A nanobody against a plasmid stabilization system protein

We started with a 118-residue nanobody, modelled against a plasmid stabilization system protein from Verrucomicrobiota.

The target sequence: MKRPAIFHPEAEEEFLAAVAYYAERSPSAAERFDAEIRRLVAQIETMPRRHGPWRHGTRRARARRFPFIVIFVERPTALRIMAVAHIKQHPDYWQERLA

The starting nanobody: QVQLVESGGGLVQPGGSLRLSCVASGFTSRGFSGNWFRQAPGKEREFVAGVGVIDGSTYYADSVKGRFTVSRDDAKNTVYLQMNSLKPEDTGVYYCKRLLNYYGEYLWGQGTQVTVSS

Structure prediction before any mutation:
């Protein structure tokens, strides 16, 4: 039995914005990006603790071949996806989402 | 140009209600999340409530669950925050926030003051 991954609204927005960005340039890149993020989310649901620790009690999962990481935190009933972060972002930019 | 404008703040007694609005202009008709933050004097800005892009799923900070309801009206490009059972602890400036691009640039509104006191 595993807890579901649930996106913070801003994390969802970040994911969709990136998909839209890639789709305007290369539909196949958008498909690969979408698939890679979904692959990471599935890994987070299955084996959250295999992903390395990150800031403020979170963990991070690094996307292959894309400049993004997925930041998440373990909660009693869910894995909360806190950010789908471009690697150029300030490491703590999402911190206020933890309230 | 792109802009977010909050409104609906004011002075209200404990137990009262207020409804905040955040009107977006200059944005394309792409779906958007609606996120509210607040900042009390002397405290860091904190997340309050948000509504997701795809299916309208809602998220709330623990301190406001059951009292606040976030929603959006895509036709009006507006996000709402219905605040019920207000407490002095809810006092602060309320901001809406929206993602501008995939690089993670964000736009904040100017804020609307909410004051809960006798």
């Amino acid at each position: 039995m595993k807890r579901p991954a649930i996106f913070h609204p801003e994390a969802e927005e970040e994911f969709l914005a990136a998909v839209a960005y890639y789709a305007e340039r290369s539909p196949s890149a958008a498909e690969r990006f979408d698939a890679e993020i979904r692959r990471l989310v599935a890994q987070i649901e299955t084996m959250p603790r295999r992903h390395g620790p990150w800031r403020h009690g979170t963990r991070r999962a690094r996307a292959r071949r894309f400049p993004f990481i997925v930041i998440f935190v373990e909660r009693p009933t869910a894995l909360r996806i806190m950010a789908v972060a471009h690697i150029k972002q300030h490491p703590d930019y999402w911190q206020e989402r933890l309230a | 140009q792109v802009q977010l404008v909050e409104s609906g703040g004011g002075l209200v007694q404990p137990g009262g209600s207020l409804r905040l609005s955040c009107v977006a202009s200059g944005f394309t008709s792409r779906g958007f999340s609606g996120n509210w933050f607040r900042q009390a004097p002397g405290k860091e800005r904190e997340f309050v409530a948000g509504v997701g892009v795809i299916d309208g799923s809602t998220y709330y900070a623990d301190s406001v669950k059951g009292r606040f309801t976030v929603s959006r009206d895509d036709a009006k490009n507006t996000v709402y925050l219905q605040m019920n059972s207000l407490k002095p602890e809810d006092t602060g400036v309320y901001y809406c926030k929206r993602l501008l691009n995939y690089y993670g640039e964000y736009l904040w509104g100017q804020g609307t003051q909410v004051t809960v006191s006798s």

Numbering here is sequential along each chain, with no antibody scheme. The nanobody's CDR1 and CDR2 sat over the target's H8, P9 and the acidic helix beyond them. CDR3 reached along that helix to Y21 and across to H86 and Q89, while framework residues F37, F47 and W108 lay around the target's E96. Every structure and outcome you will meet was predicted by a model, so real binding may differ.

1. The first mutant, S29K+Y102F, left predicted affinity about where it was. The binder's Y102 had rested against target residues A17, A18, Y21, F68 and H86. Phenylalanine kept most of these, trading A17 for Y22, which suggested that the hydroxyl was dispensable. In CDR1, S29 had no lasting contact and lysine only grazed the target's A20. The binder's L99 also lost a backbone hydrogen bond to E13. The start remained the best design so far.

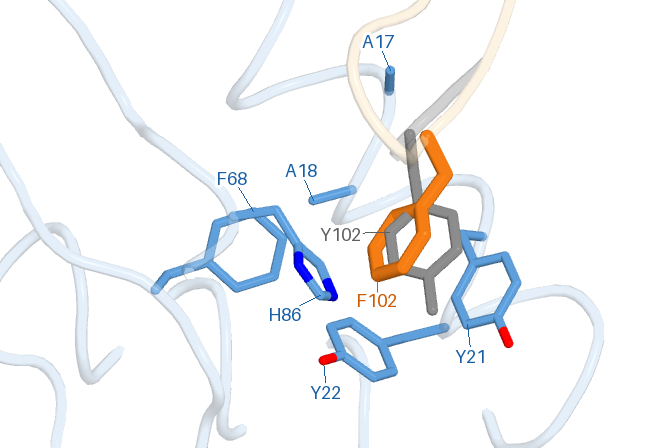
Y102F beside target residues A18, Y21, Y22 and F68, with the old side chain gray, the new one orange and the target blue. Here and below, any dashes link polar atoms that lie close in one sampled model; only those that persist from model to model count as bonds in the text.

2. Mutant L99F+G104S showed a large loss in computed affinity. In CDR3, L99 had lain against the target's E13 and E14, and G104 had made a backbone hydrogen bond to its Q89. The model could not place the mutant reliably. A bulkier ring may have crowded the helix, or serine may have restricted the loop.

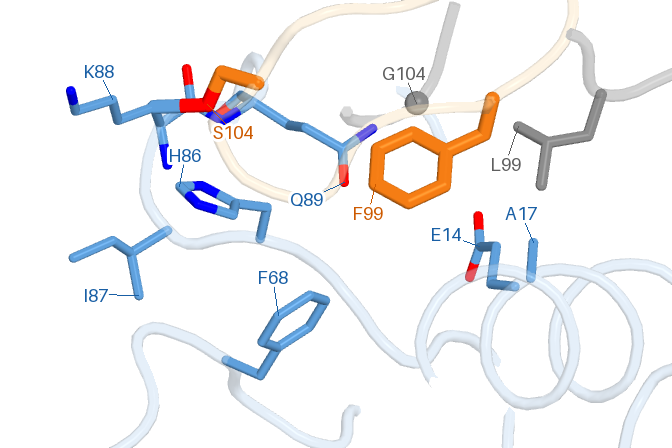
L99F+G104S with target residues including E14, A17, H86 and Q89.

3. Our model estimated that L99Y+Y102W greatly diminished binding. Both mutations enlarged CDR3 side chains already touching the target helix, one at E13 and E14, the other around A18 and Y21. With no dependable pose to inspect, overcrowding was only a plausible reading.

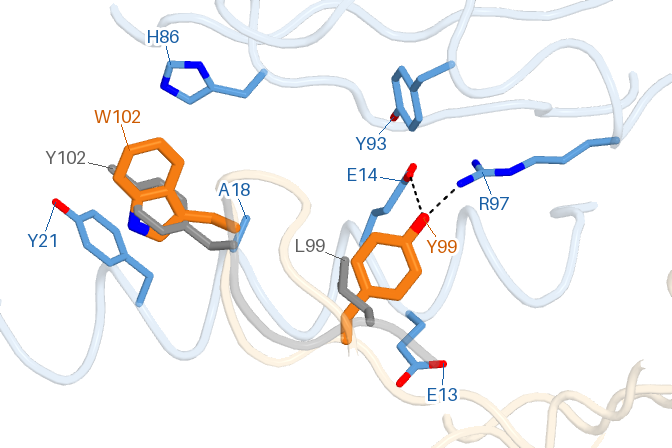
L99Y+Y102W among target residues including E13, E14, A18 and Y21.

4. With Y59V+K97H, binding was predicted to be far poorer. The ring of CDR2's Y59 had covered the target's H8, P9 and R80, and CDR3's K97 had formed a salt bridge with its E10. Valine has less reach and histidine is mostly uncharged, so either could have removed an anchor, though the new contacts were uncertain.

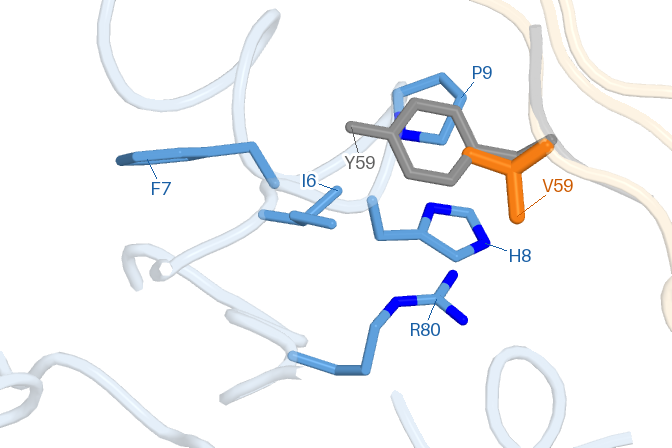
Y59V, overlaid on the earlier pose, near target residues H8, P9 and R80.

5. The modelled effect of Y102N+G104Y was unfavorable for binding. A small polar amide replaced the binder ring that had met the target's Y21 and F68, while a large ring replaced the glycine beside its Q89. No convincing complex emerged, so lost packing could not be told apart from added bulk.

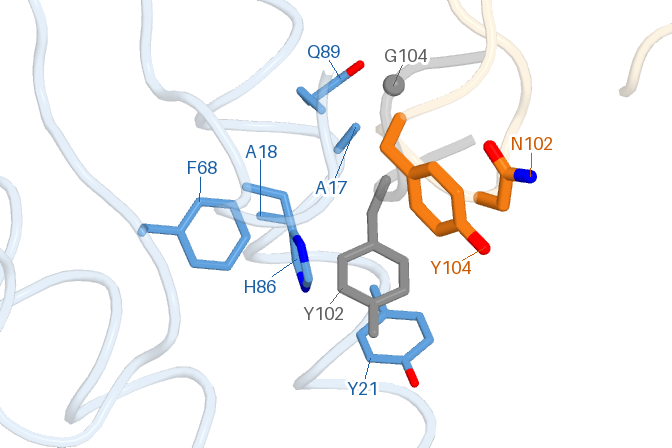
Y102N+G104Y with target residues Y21, F68, H86 and Q89.

6. N35D+V53T weakened predicted affinity. CDR1's N35 had touched the target's E10, so aspartate would have brought two negative charges together. CDR2's V53 had leaned on the target's L16, a hydrophobic partner perhaps less suited to threonine, and made a backbone hydrogen bond to E12. Both explanations were inferences, since the mutant's placement was unreliable.

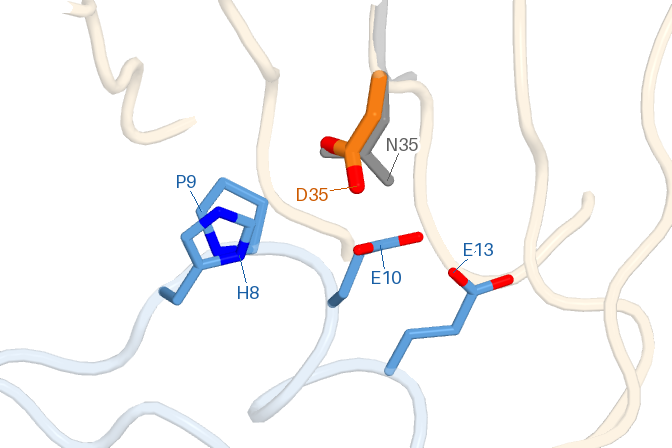
N35D, overlaid on the earlier pose, beside target residues P9, E10 and E13.

7. Mutant F32D+V51D brought a large loss in modelled affinity. The binder's F32 and V51 had only brushed the target's E13 and P9, respectively, and the mutant had no trustworthy pose, so contacts explained little. These hydrophobic residues may have supported CDR1 and CDR2 from within, a job that charged side chains do poorly.

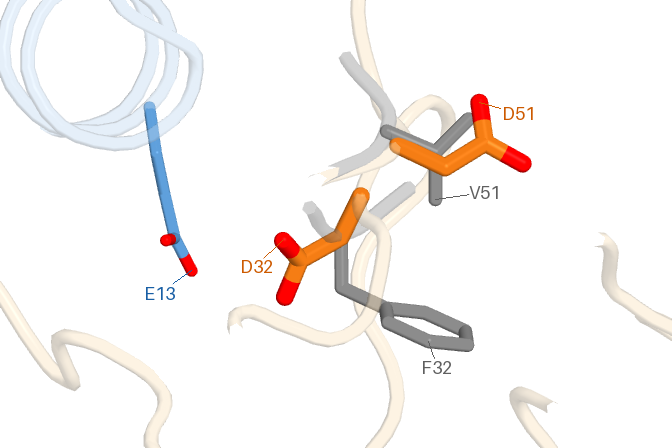
F32D+V51D, overlaid on the earlier pose, with the target's E13.

8. The model estimated that G50N+Y106A diminished binding. CDR3's Y106 had hydrogen-bonded to the target's E14 and R97 and rested on its Y93, interactions that alanine could hardly reproduce. CDR2's G50 had just reached the target's P9, where asparagine may have lacked room. The binding geometry was unresolved, and either mutation could have been responsible.

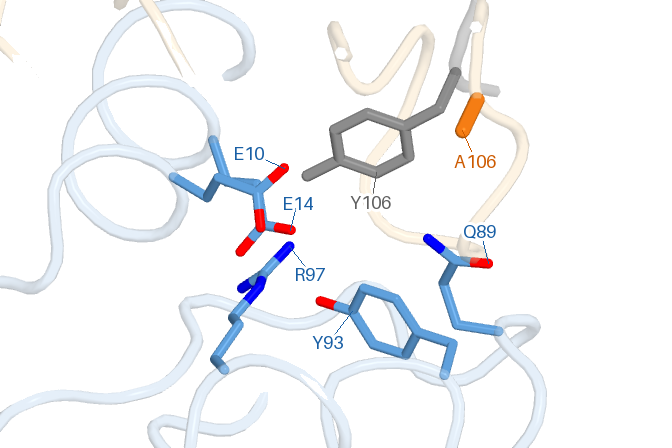
Y106A, overlaid on the earlier pose, near target residues E14, Y93 and R97.

9. With Y102G+Y103R, binding was expected to be much poorer. CDR3 gave up both the ring that had lain against the target's A17, A18, Y21 and F68 and its neighbor on H86. Glycine offers no side chain and arginine is flexible and charged, so the loop may have lost both grip and shape. The model settled on no clear arrangement.

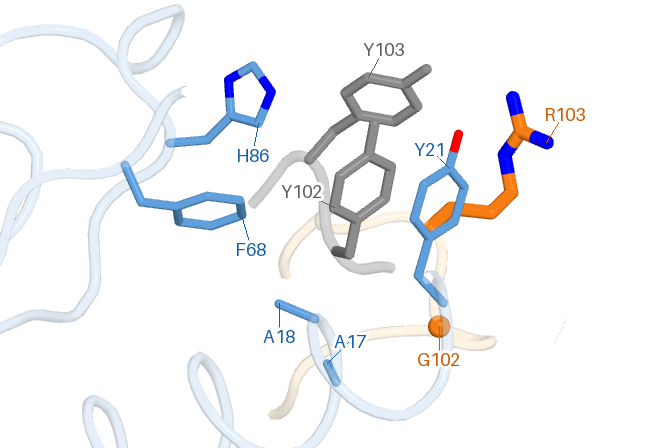
Y102G+Y103R, overlaid on the earlier pose, with target residues A18, Y21, F68 and H86.

10. The computed effect of N35M+Y103H was strongly unfavorable. Methionine put a longer, nonpolar chain where the binder's N35 had met the target's E10, and histidine put a smaller, more polar ring where Y103 had met its H86. Either might have fitted badly, but there was no credible pose in which to check.

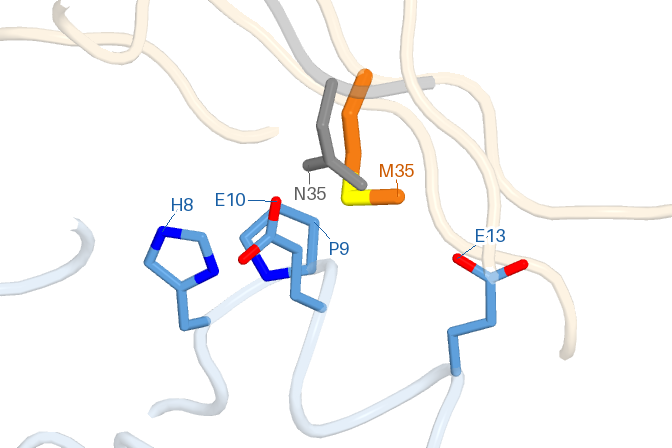
N35M beside target residues H8, P9, E10 and E13.

11. N35D+Y102F sharply weakened predicted affinity, leaving the nanobody's position in doubt. The binder's F102 had kept its packing in the first mutant, whereas both mutants carrying D35 had fared badly. That was consistent with repulsion from the target's E10, although N35D was never tested alone. The starting design was still the best design so far.

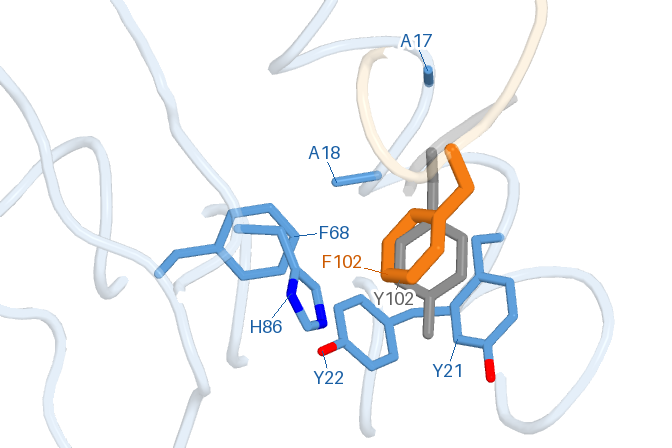
Y102F among target residues including A18, Y21, F68 and H86.

12. Mutant Y102F+Y103P showed a large gain in predicted affinity. F102 kept the contacts with the target's A17, A18, Y21 and F68 but left H86, which P103 touched as tyrosine had. The binder's framework R45 gained contact with the target's E96, while L99 came away from E14 and K65 approached the like-charged R80. Phenylalanine plausibly suited the largely nonpolar patch, and proline may have stiffened CDR3 in a useful shape, but their contributions were not separated. Both were carried forward in the new best design so far.

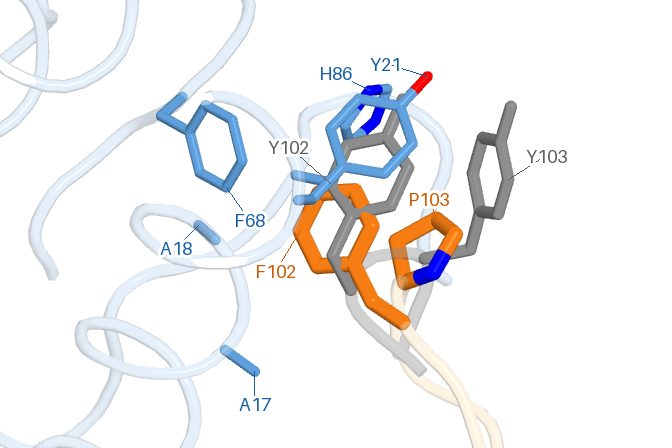
Y102F+Y103P with target residues A17, A18, Y21, F68 and H86.

13. Our model estimated that I54Y+G104R diminished binding relative to that design. CDR2's I54 had touched the target's E12 and L16, and tyrosine kept only L16. G104 by now only skimmed the target's Q89, whereas arginine lay against it and hydrogen-bonded to the backbone of K88. Those additions apparently did not offset a poorer fit at 54 or the loss of glycine's flexibility, and neither mutation was kept.

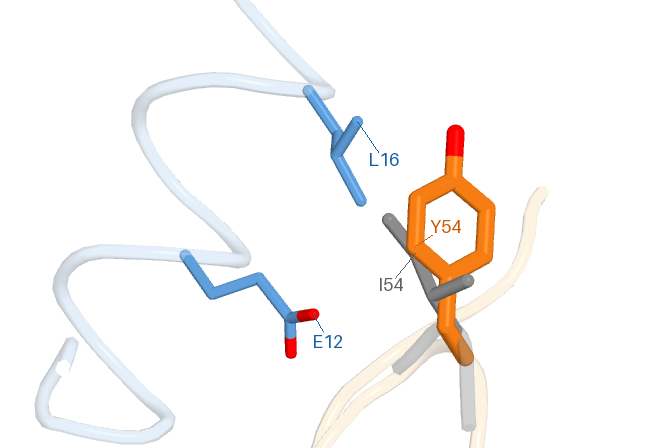
I54Y beside target residues E12 and L16.

14. With N35Y+Y59N, binding was predicted to be far poorer. The binder's Y59 had spread across the target's I6, H8, P9 and R80, a surface probably too broad for asparagine. Tyrosine at 35, meanwhile, may have been too large beside the target's E10. The new pose was too uncertain to confirm either idea.

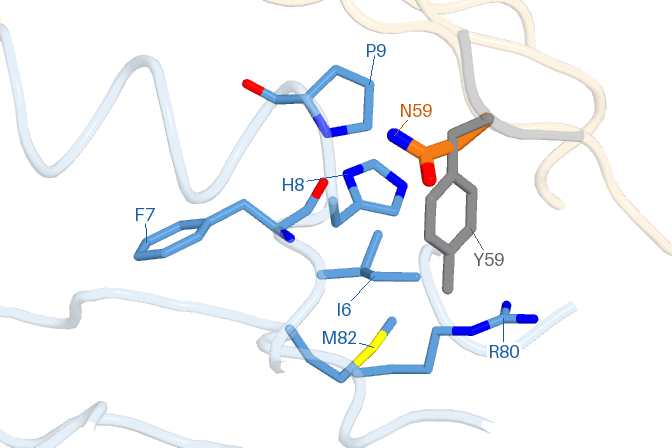
Y59N, overlaid on the earlier pose, near target residues I6, H8, P9 and R80.

15. The modelled effect of V51I+G104S was strongly unfavorable. I51 only grazed the target's P9, as valine had, and S104 made fuller contact with its Q89 than glycine. Elsewhere, though, the binder's S33 lost its packing against P9, and V53 against E13. These small additions may have shifted the loops, and the best design so far stood.

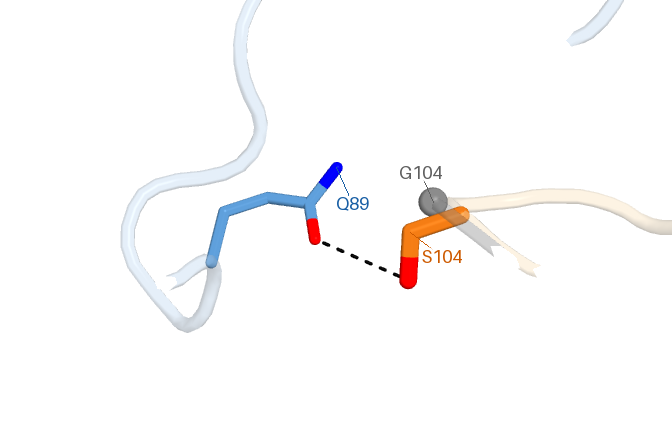
G104S beside the target's Q89.

16. S29K+G56D improved predicted affinity. Neither binder position, one in CDR1 and one in CDR2, held a stable target contact before or after. The binder's Y59 did gain contact with the target's F7, perhaps through a small adjustment in pose, but the contacts offered no direct explanation. Both mutations joined F102 and P103 in the best design so far.

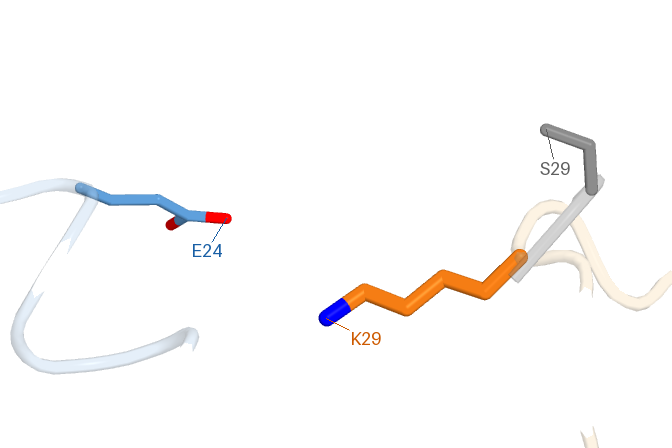
S29K shown with the target's E24.

17. Mutant F32Q+D55K gave a large loss in computed affinity. The binder's D55 had sat near the target's E12, so reversing its charge might have looked helpful. But F32, which only brushed the target's E13, again became polar, possibly unsettling CDR1. Without a reliable pose or a single mutation, the charge reversal could not be judged by itself.

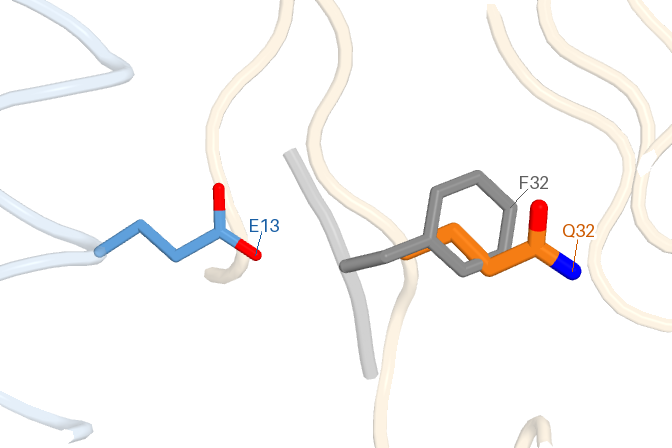
F32Q, overlaid on the earlier pose, with the target's E13.

The best design overall was therefore S29K+G56D+Y102F+Y103P. It was predicted to bind far better than the start, and its interface was modelled with confidence.

Its sequence: QVQLVESGGGLVQPGGSLRLSCVASGFTKRGFSGNWFRQAPGKEREFVAGVGVIDDSTYYADSVKGRFTVSRDDAKNTVYLQMNSLKPEDTGVYYCKRLLNFPGEYLWGQGTQVTVSS

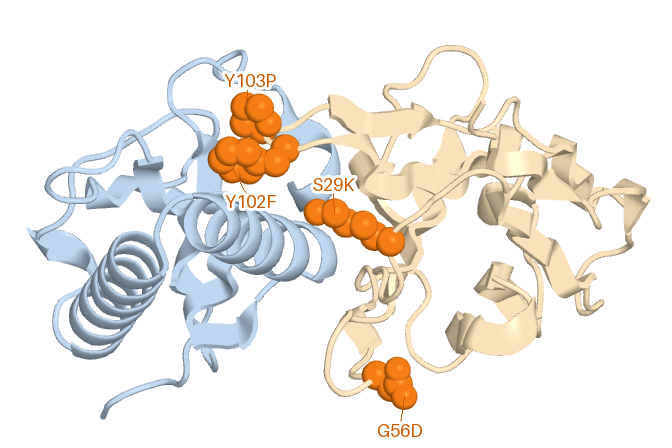
The final complex, with the target pale blue, the binder pale orange and the side chains of S29K+G56D+Y102F+Y103P as orange spheres.

So what did this target want from a binder? In CDR3, the predictions favored phenylalanine at 102 against the target's A17, A18, Y21 and F68, paired with proline at 103 on H86. Along the acidic helix, they favored keeping polar partners: the binder's S33 for E13, neutral N35 and positive K97 for E10, and Y106 for E14 and nearby R97. Hydrophobic contact came from the binder's V53 and I54 on L16 and its aromatic Y59 across I6 to P9. The framework took part too, with F37, F47 and W108 around the target's E96, and salt bridges from R45 to E96 and from D62 to R80.

The predictions disfavored mutants with acidic or bulky residues at binder position 35, rings at 99, polar replacements for F32, smaller side chains at 59 or 106, loss of the ring at 102, or replacements for V51 or G104. Since every mutant carried two mutations, those cautions applied most firmly to the pairs actually tried.